Researcher: This site on a translation elongation factor-like protein from the Terrabacteria group mixes exposed hydrophobic side chains with lysines and an arginine. A binder has to cover the greasy parts while leaving the charges either solvated or paired. Ours is a nanobody.

The target sequence is MEVEIGKVTHYYNHINVAVLKLNENLKLGDRIHILGHTTDFTQRVASLEVEHHTVVWVKPGDDVALKVIEPVREHDIVYRVVEETPEPHLA

The starting nanobody is EVQLVESGGGLVQPGRSLTLSCAASGFTVSSYIMGWYRQAPGKQRELVAAISGDRTEYADSVKGRFTISRDNAKNSIYLQMNSLRPEDTALYYCAAIDRELVEFYWGQGTQVTVSS

Folding the sequences together gives this model.
Amino acid sequence: MEVEIGKVTHYYNHINVAVLKLNENLKLGDRIHILGHTTDFTQRVASLEVEHHTVVWVKPGDDVALKVIEPVREHDIVYRVVEETPEPHLA
Amino acid sequence: EVQLVESGGGLVQPGRSLTLSCAASGFTVSSYIMGWYRQAPGKQRELVAAISGDRTEYADSVKGRFTISRDNAKNSIYLQMNSLRPEDTALYYCAAIDRELVEFYWGQGTQVTVSS
């Protein structure tokens, strides 16, 4: 199950950082699905920055920056994946 | 290789305290965002406390009762849990968060049960 939580507003390709505008809360450890015309992948949220400050929770309102594992585009839609059980992640 | 080993869980009465420990190997805890998460039966895993550099953050439900700390010499983090309530009953996980690789590393979890 996925809940739409916002969209990509900018992407810095040198550092693989996406800027999002969120309609919902987001926290480190959430699983997100980023989907657009050329974009379709899922990742955990491992970084969040608001106004150059590292944070662990964010609320709607401010632009939020986070590291992404694949390139994204403006207007790509961001979903939070809700049905995942906790899983140990080892690469 | 990254490993996280939690300990310190158990069965305690409401109002009592526990200290959870998480020993890390394969990386330096001061270089990562470290966190304590918990999951109660039938609920989503939630972030309880996190430490990054000299900053700490807490879920509203535990603020004032729980304290996260880091001991760089022992490469470990801790969660001091005071004034425990039945609602704190959960499997507690230590997590290490690699911002650059976008990876989470989790321990096996340690059970905390708060019951009369």

How do they meet?

Modeller: Every structure and binding outcome here is computed, and none is measured. Numbering runs sequentially along each chain, without an antibody scheme.

In the binder's CDR3, Phe104 lies against target Leu28, Gly29, Arg44, Val45 and Ala46, with Ile97 and Val102 covering adjoining surface and Glu100 forming a salt bridge to target Lys67. Binder Ile33 and Tyr37 meet target Leu28, while binder Leu47 and Glu57 rest on target Val56 and Trp57. Each mutant is built on and compared with the template, meaning the best design so far.

Researcher: What happens with Arg99 to Ser, Glu103 to Leu and Phe104 to Gln, all in CDR3?

Modeller: Predicted affinity falls sharply, and no reliable bound arrangement emerges. In the template, Arg99 touches target Ser47, Glu103 grazes target Ala46, and Phe104 covers the patch around target Gly29. A polar amide may suit that patch poorly, but the three effects cannot be separated.

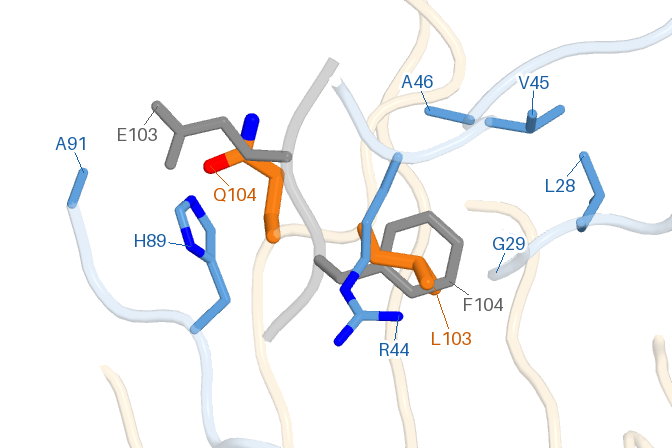
Phe104 to Gln and Glu103 to Leu are laid onto the template's pose near target Leu28, Arg44 and Ala46, with old side chains gray, new ones orange and target residues blue. Each close-up shows one of several predicted models, with close polar atoms joined by dashes; the description keeps to bonds found in a majority of the models.

Researcher: And Ile33 to Phe in CDR1, with Glu57 to Trp and Tyr58 to Ile in CDR2?

Modeller: This mutant is predicted to bind far more weakly. Ile33 originally meets target Leu28, and the CDR2 pair sits by target Trp57, but the mutant cannot be placed with confidence. The two larger rings may crowd the interface, though no single mutation can be blamed.

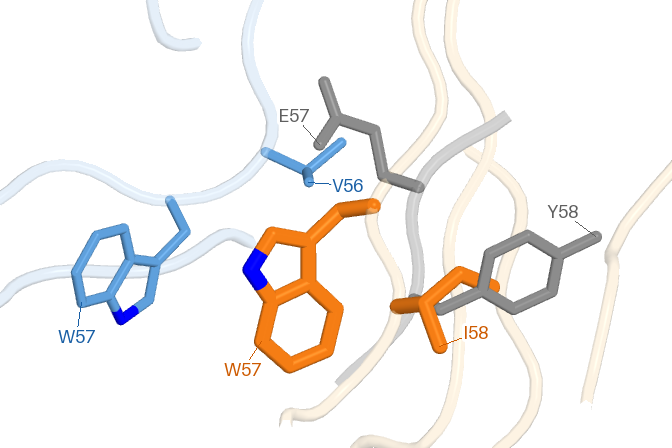
Binder mutations Glu57 to Trp and Tyr58 to Ile appear beside target Val56 and Trp57.

Researcher: What about Glu57 to Arg alone?

Modeller: It underperforms in silico. Glutamate lies against target Val56 and Trp57, whereas arginine keeps only Val56. The lost contact or the reversed charge could be responsible.

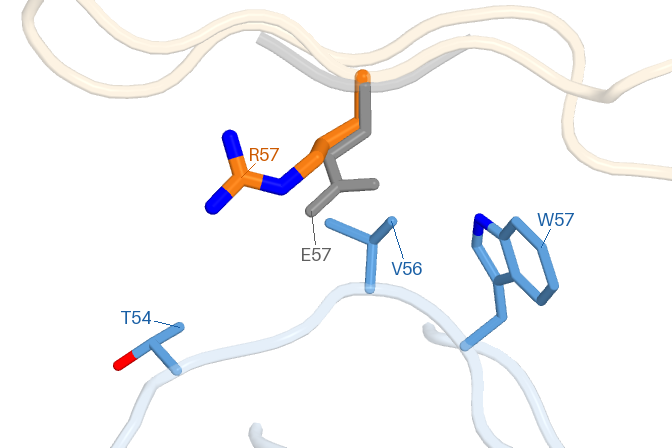
Glu57 to Arg is shown with target Thr54, Val56 and Trp57.

Researcher: How does Val102 to Asn fare in CDR3?

Modeller: The modelled interaction gets weaker. Valine sits against target Ala46, Lys67 and Ile69, which asparagine only brushes, and binder Phe104 loses target Val45 and Ala46. New contacts elsewhere, including a backbone hydrogen bond from binder Glu100 to target Lys67, do not compensate. This spot probably prefers a compact nonpolar group.

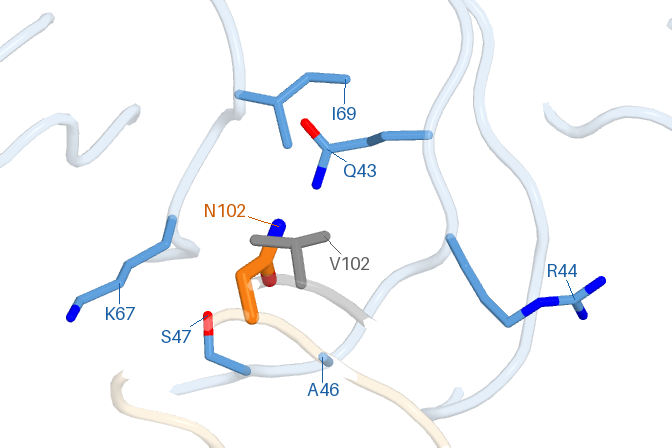
Val102 to Asn is shown among target Ala46, Lys67, Ile69 and their neighbours.

Researcher: Ala59 to Leu, in CDR2?

Modeller: Predicted affinity stays about level, so the template stands. Alanine rests on target Trp57, yet the larger leucine only skims it, while binder Arg55 gains a hydrogen bond to the backbone of target Thr54. Extra hydrophobic bulk does not automatically make closer contact.

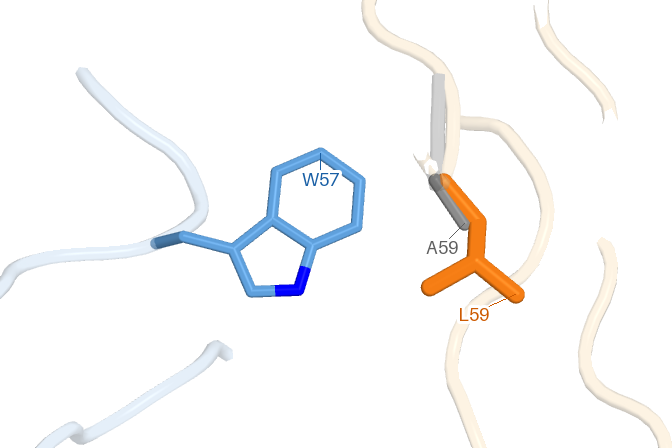
Ala59 to Leu appears next to target Trp57.

Researcher: And its neighbour, Tyr58 to Phe?

Modeller: The modelled interaction is essentially unchanged. Either ring makes only glancing contact with target Trp57, so the hydroxyl seems to contribute little.

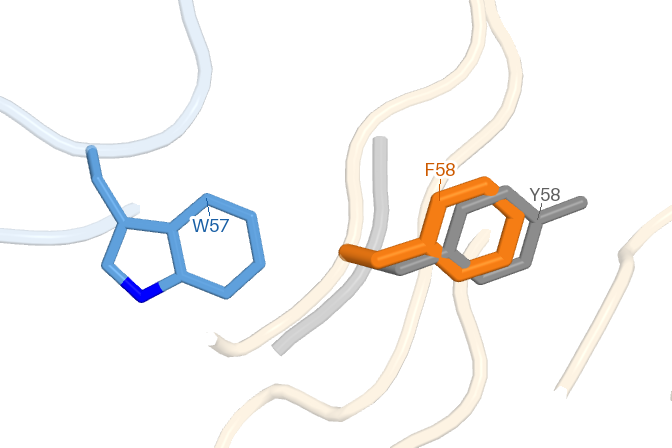
Tyr58 to Phe is drawn with target Trp57.

Researcher: What does Phe104 to Tyr do?

Modeller: It is predicted to diminish binding greatly. Phenylalanine's contacts, from target Leu28 across to Ala46, give way to a complex with no dependable geometry. Only a hydroxyl is added, which suggests that this patch lacks the room or the hydrogen-bond partner for it.

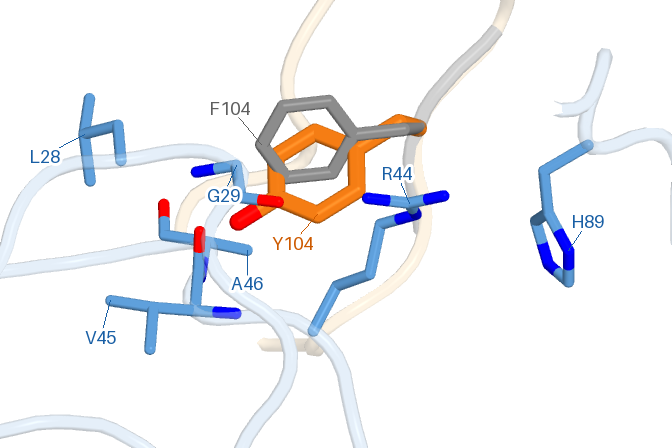
Phe104 to Tyr is overlaid on the template's pose by target Leu28, Gly29, Arg44, Val45 and Ala46.

Researcher: Take Asp98 to Leu, Val102 to Trp and Phe104 to Trp together.

Modeller: That combination underperforms badly in silico, with no trustworthy docking. In the template, Asp98 hardly reaches target Ala46, while Val102 and Phe104 both lie against it. Two indole rings may be too much for that stretch, although their effects are mixed with the loss of the aspartate.

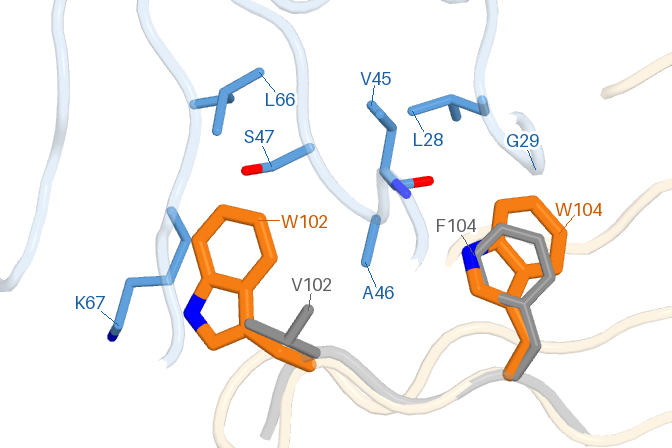
Val102 to Trp and Phe104 to Trp are superimposed on the template's pose near target Leu28, Ala46 and Lys67.

Researcher: What about Glu57 to Leu?

Modeller: Predicted affinity falls. Leucine still touches target Val56 and Trp57, but binder Leu47 and Ala59 lose that tryptophan, and binder Phe104 loses target Leu28. Since arginine also does worse here, a negative charge in this region may help seat the nanobody.

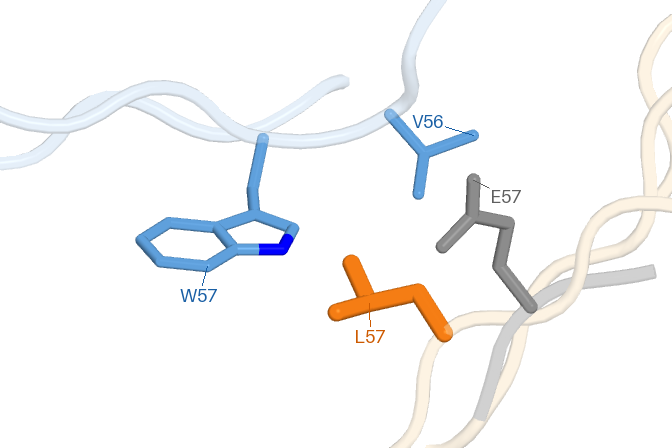
Glu57 to Leu is shown against target Val56 and Trp57.

Researcher: And Phe104 to Glu?

Modeller: The modelled interaction gets much weaker, and the binder's placement becomes uncertain. The ring that covers target Leu28, Gly29 and Val45 is replaced by a carboxylate. Stripping water from that charge is probably costly, even with target Arg44 nearby.

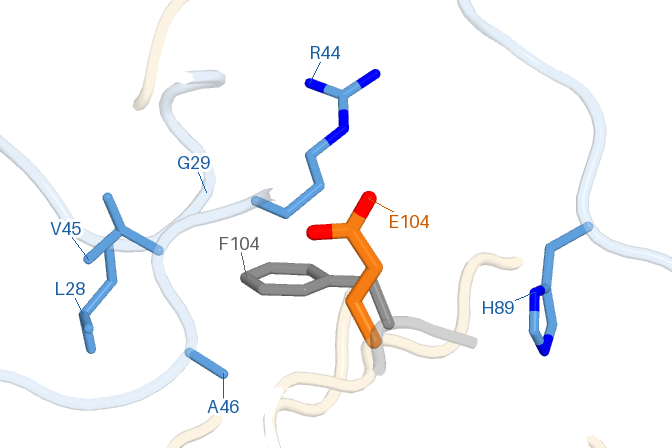
Phe104 to Glu appears with target Leu28, Gly29, Arg44, Val45 and Ala46.

Researcher: What comes of Ile33 to Asn in CDR1?

Modeller: The mutant is predicted to bind more weakly. Isoleucine leans on target Leu28, while asparagine only grazes it and target Ala46. Binder Leu47, Ala59 and Phe104 also lose contacts, though Ala50 picks up target Val56. The hydrophobic pairing with Leu28 may steady the wider interface.

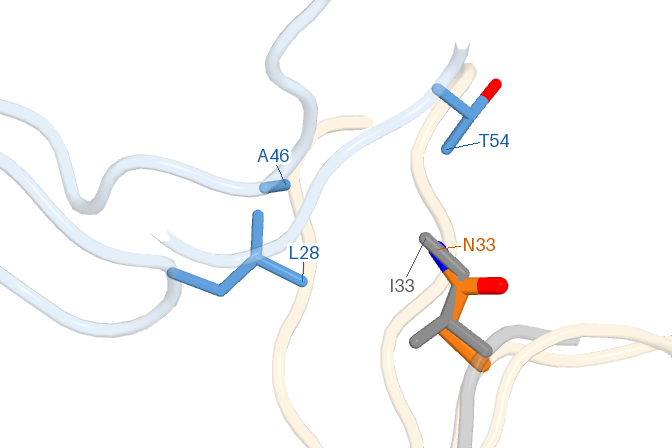
Ile33 to Asn is drawn near target Leu28, Ala46 and Thr54.

Researcher: Suppose Glu57 to Leu comes with Ala59 to Asp and, in CDR3, Tyr105 to His.

Modeller: Predicted binding holds roughly steady, and the template is kept. Leu57 retains target Val56 and Trp57, Asp59 trades alanine's contact with that tryptophan for a salt bridge to target Lys27, and position 105 has no lasting contact either way. Because Leu57 alone is unfavorable, the new acid plausibly offsets it, but His105 could also contribute.

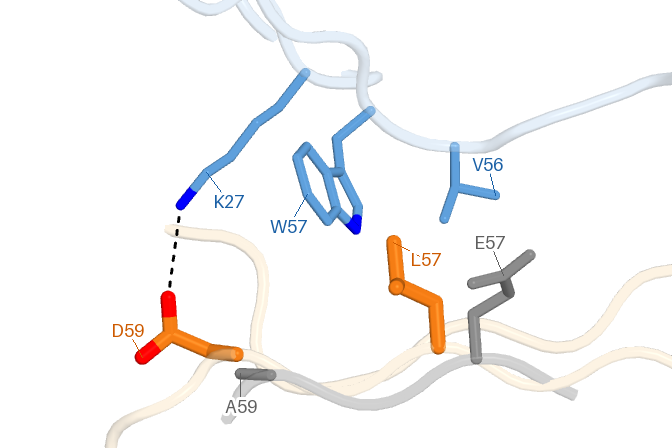
Glu57 to Leu and Ala59 to Asp are shown with target Lys27, Val56 and Trp57.

Researcher: What about Ser52 to Leu in CDR2?

Modeller: It is predicted to boost binding, and this mutant becomes the template. Serine scarcely reaches target Thr54, whereas leucine lies against both Thr54 and Val56, probably covering their exposed methyl groups. Binder Arg45 and Arg55 gain hydrogen bonds to target Lys27 and Thr54 respectively, while binder Ala59 loosens from target Trp57 and Phe104 loses target Val45.

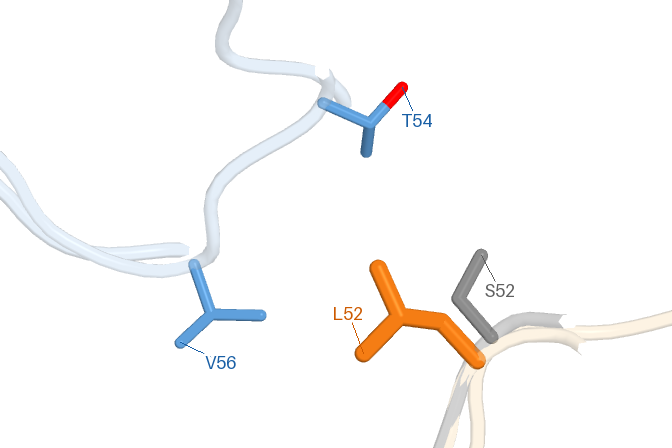
Ser52 to Leu appears beside target Thr54 and Val56.

Researcher: And Thr28 to Ala in CDR1?

Modeller: It performs much like the template in silico and is not carried forward. Neither side chain makes sustained contact with the target, which fits that result.

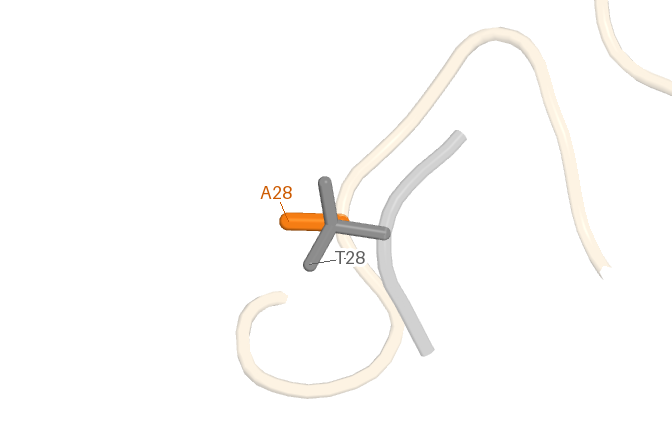
Thr28 to Ala is shown with no target residue close enough to draw.

Researcher: How about Tyr32 to Leu in CDR1, with Leu101 to Arg and Glu103 to Ala in CDR3?

Modeller: Predicted affinity rises, and all three enter the template. Positions 32 and 101 have no stable target contact before or after, and 103 still just brushes target Ala46. Framework Gln39 gains target Pro86, while binder Leu47, Ile97 and Val102 lose target Lys27, Leu28 and Ala46 respectively. These contacts do not explain the gain, and no one mutation can take the credit.

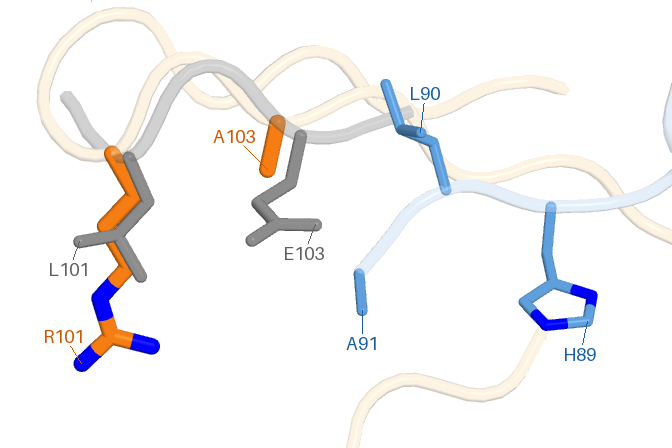
Glu103 to Ala and Leu101 to Arg are drawn with target His89, Leu90 and Ala91.

Researcher: What does Ala59 to Gln do?

Modeller: Predicted affinity hardly moves, so alanine stays. In this template it has only marginal contact with target Trp57, as does glutamine.

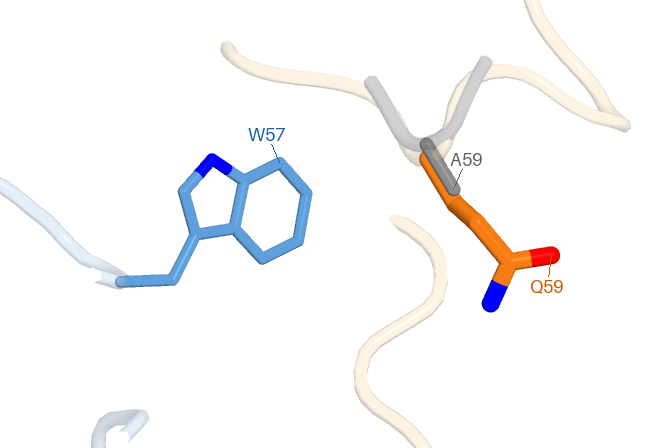
Ala59 to Gln is shown near target Trp57.

Researcher: And Tyr58 to Phe on this template?

Modeller: Again the modelled interaction is about as strong, and tyrosine stays. Both rings remain at the fringe of target Trp57. Binder Tyr93 gains target Pro86 and Val102 regains target Ala46, without evident benefit.

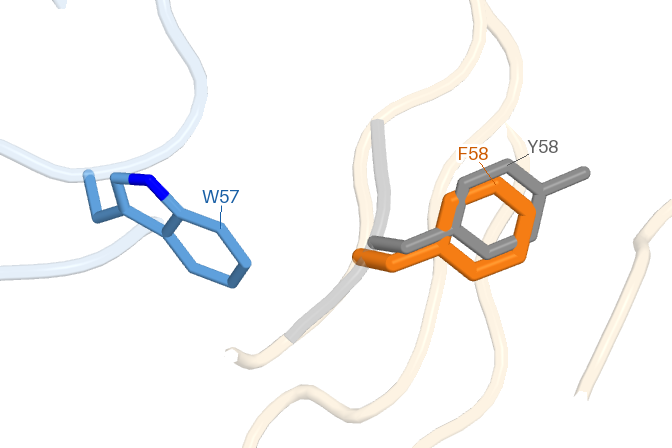
Tyr58 to Phe appears alongside target Trp57.

Researcher: What about Phe104 to Val?

Modeller: This mutant is predicted to bind more tightly and becomes the template. Valine keeps target Gly29 and Arg44 but gives up Leu28, which binder Ile97 now reaches again. Binder Trp106 settles against target Gly29, while Arg99 loses a hydrogen bond to target Thr54. A smaller nonpolar residue may let its neighbours close in. That fits the poor predictions for larger or polar replacements, although those come from an earlier template.

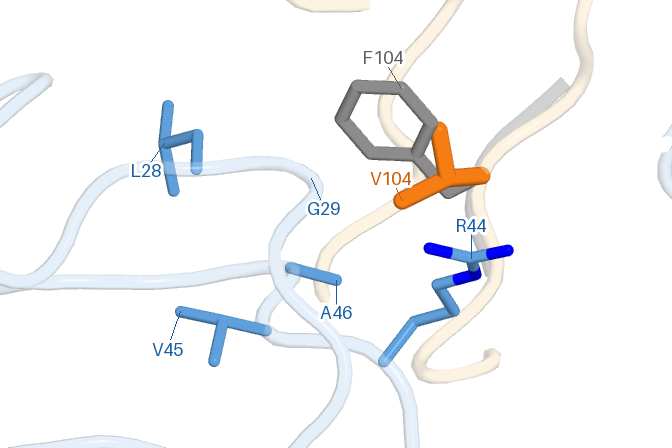
Phe104 to Val is shown with target Leu28, Gly29, Arg44, Val45 and Ala46.

Researcher: And Val102 to Trp by itself?

Modeller: Predicted affinity falls steeply, so valine is retained. Tryptophan still touches target Lys67 and Ile69, but binder Glu100 loses both its salt bridge and its backbone hydrogen bond to that lysine. The large ring probably pushes the pair apart.

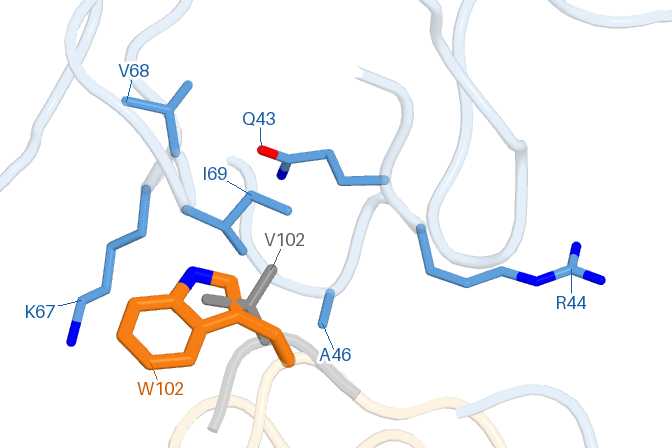
Val102 to Trp is drawn among target Arg44, Ala46, Lys67 and Ile69.

Researcher: Which design comes out best overall?

Modeller: The one carrying Tyr32 to Leu, Ser52 to Leu, Leu101 to Arg, Glu103 to Ala and Phe104 to Val. It far outperforms the start in silico, and its interface is predicted with confidence.

Its sequence is EVQLVESGGGLVQPGRSLTLSCAASGFTVSSLIMGWYRQAPGKQRELVAAILGDRTEYADSVKGRFTISRDNAKNSIYLQMNSLRPEDTALYYCAAIDRERVAVYWGQGTQVTVSS

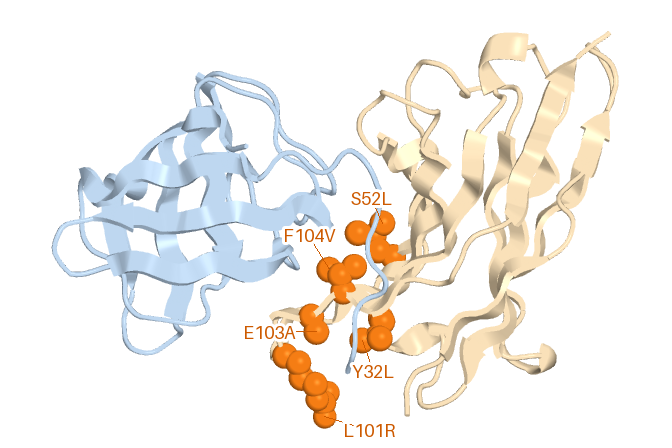
The whole final complex is shown with the target pale blue, the binder pale orange and side chains that differ from the start as orange spheres.

Researcher: So what does this target want from a binder?

Modeller: The predictions favor modestly sized aliphatic side chains at the main contacts: Ile33 on target Leu28, Leu52 on target Thr54 and Val56, Val102 on target Lys67 and Ile69, and Val104 on target Gly29 and Arg44. Binder Leu47, Ile97 and Trp106 extend that cover and Tyr37 hydrogen-bonds to the backbone of target Leu28, though no mutant tests them.

They also favor keeping binder Glu100 paired with target Lys67, and an acid at binder position 57 or perhaps 59. Binder positions 28, 58 and 59 tolerate the single mutations tried. What they disfavor is asparagine at 33 or 102, arginine or leucine alone at 57, a hydroxyl-bearing ring or an acid at 104, and enough bulk at 102 to disturb the neighbouring salt bridge.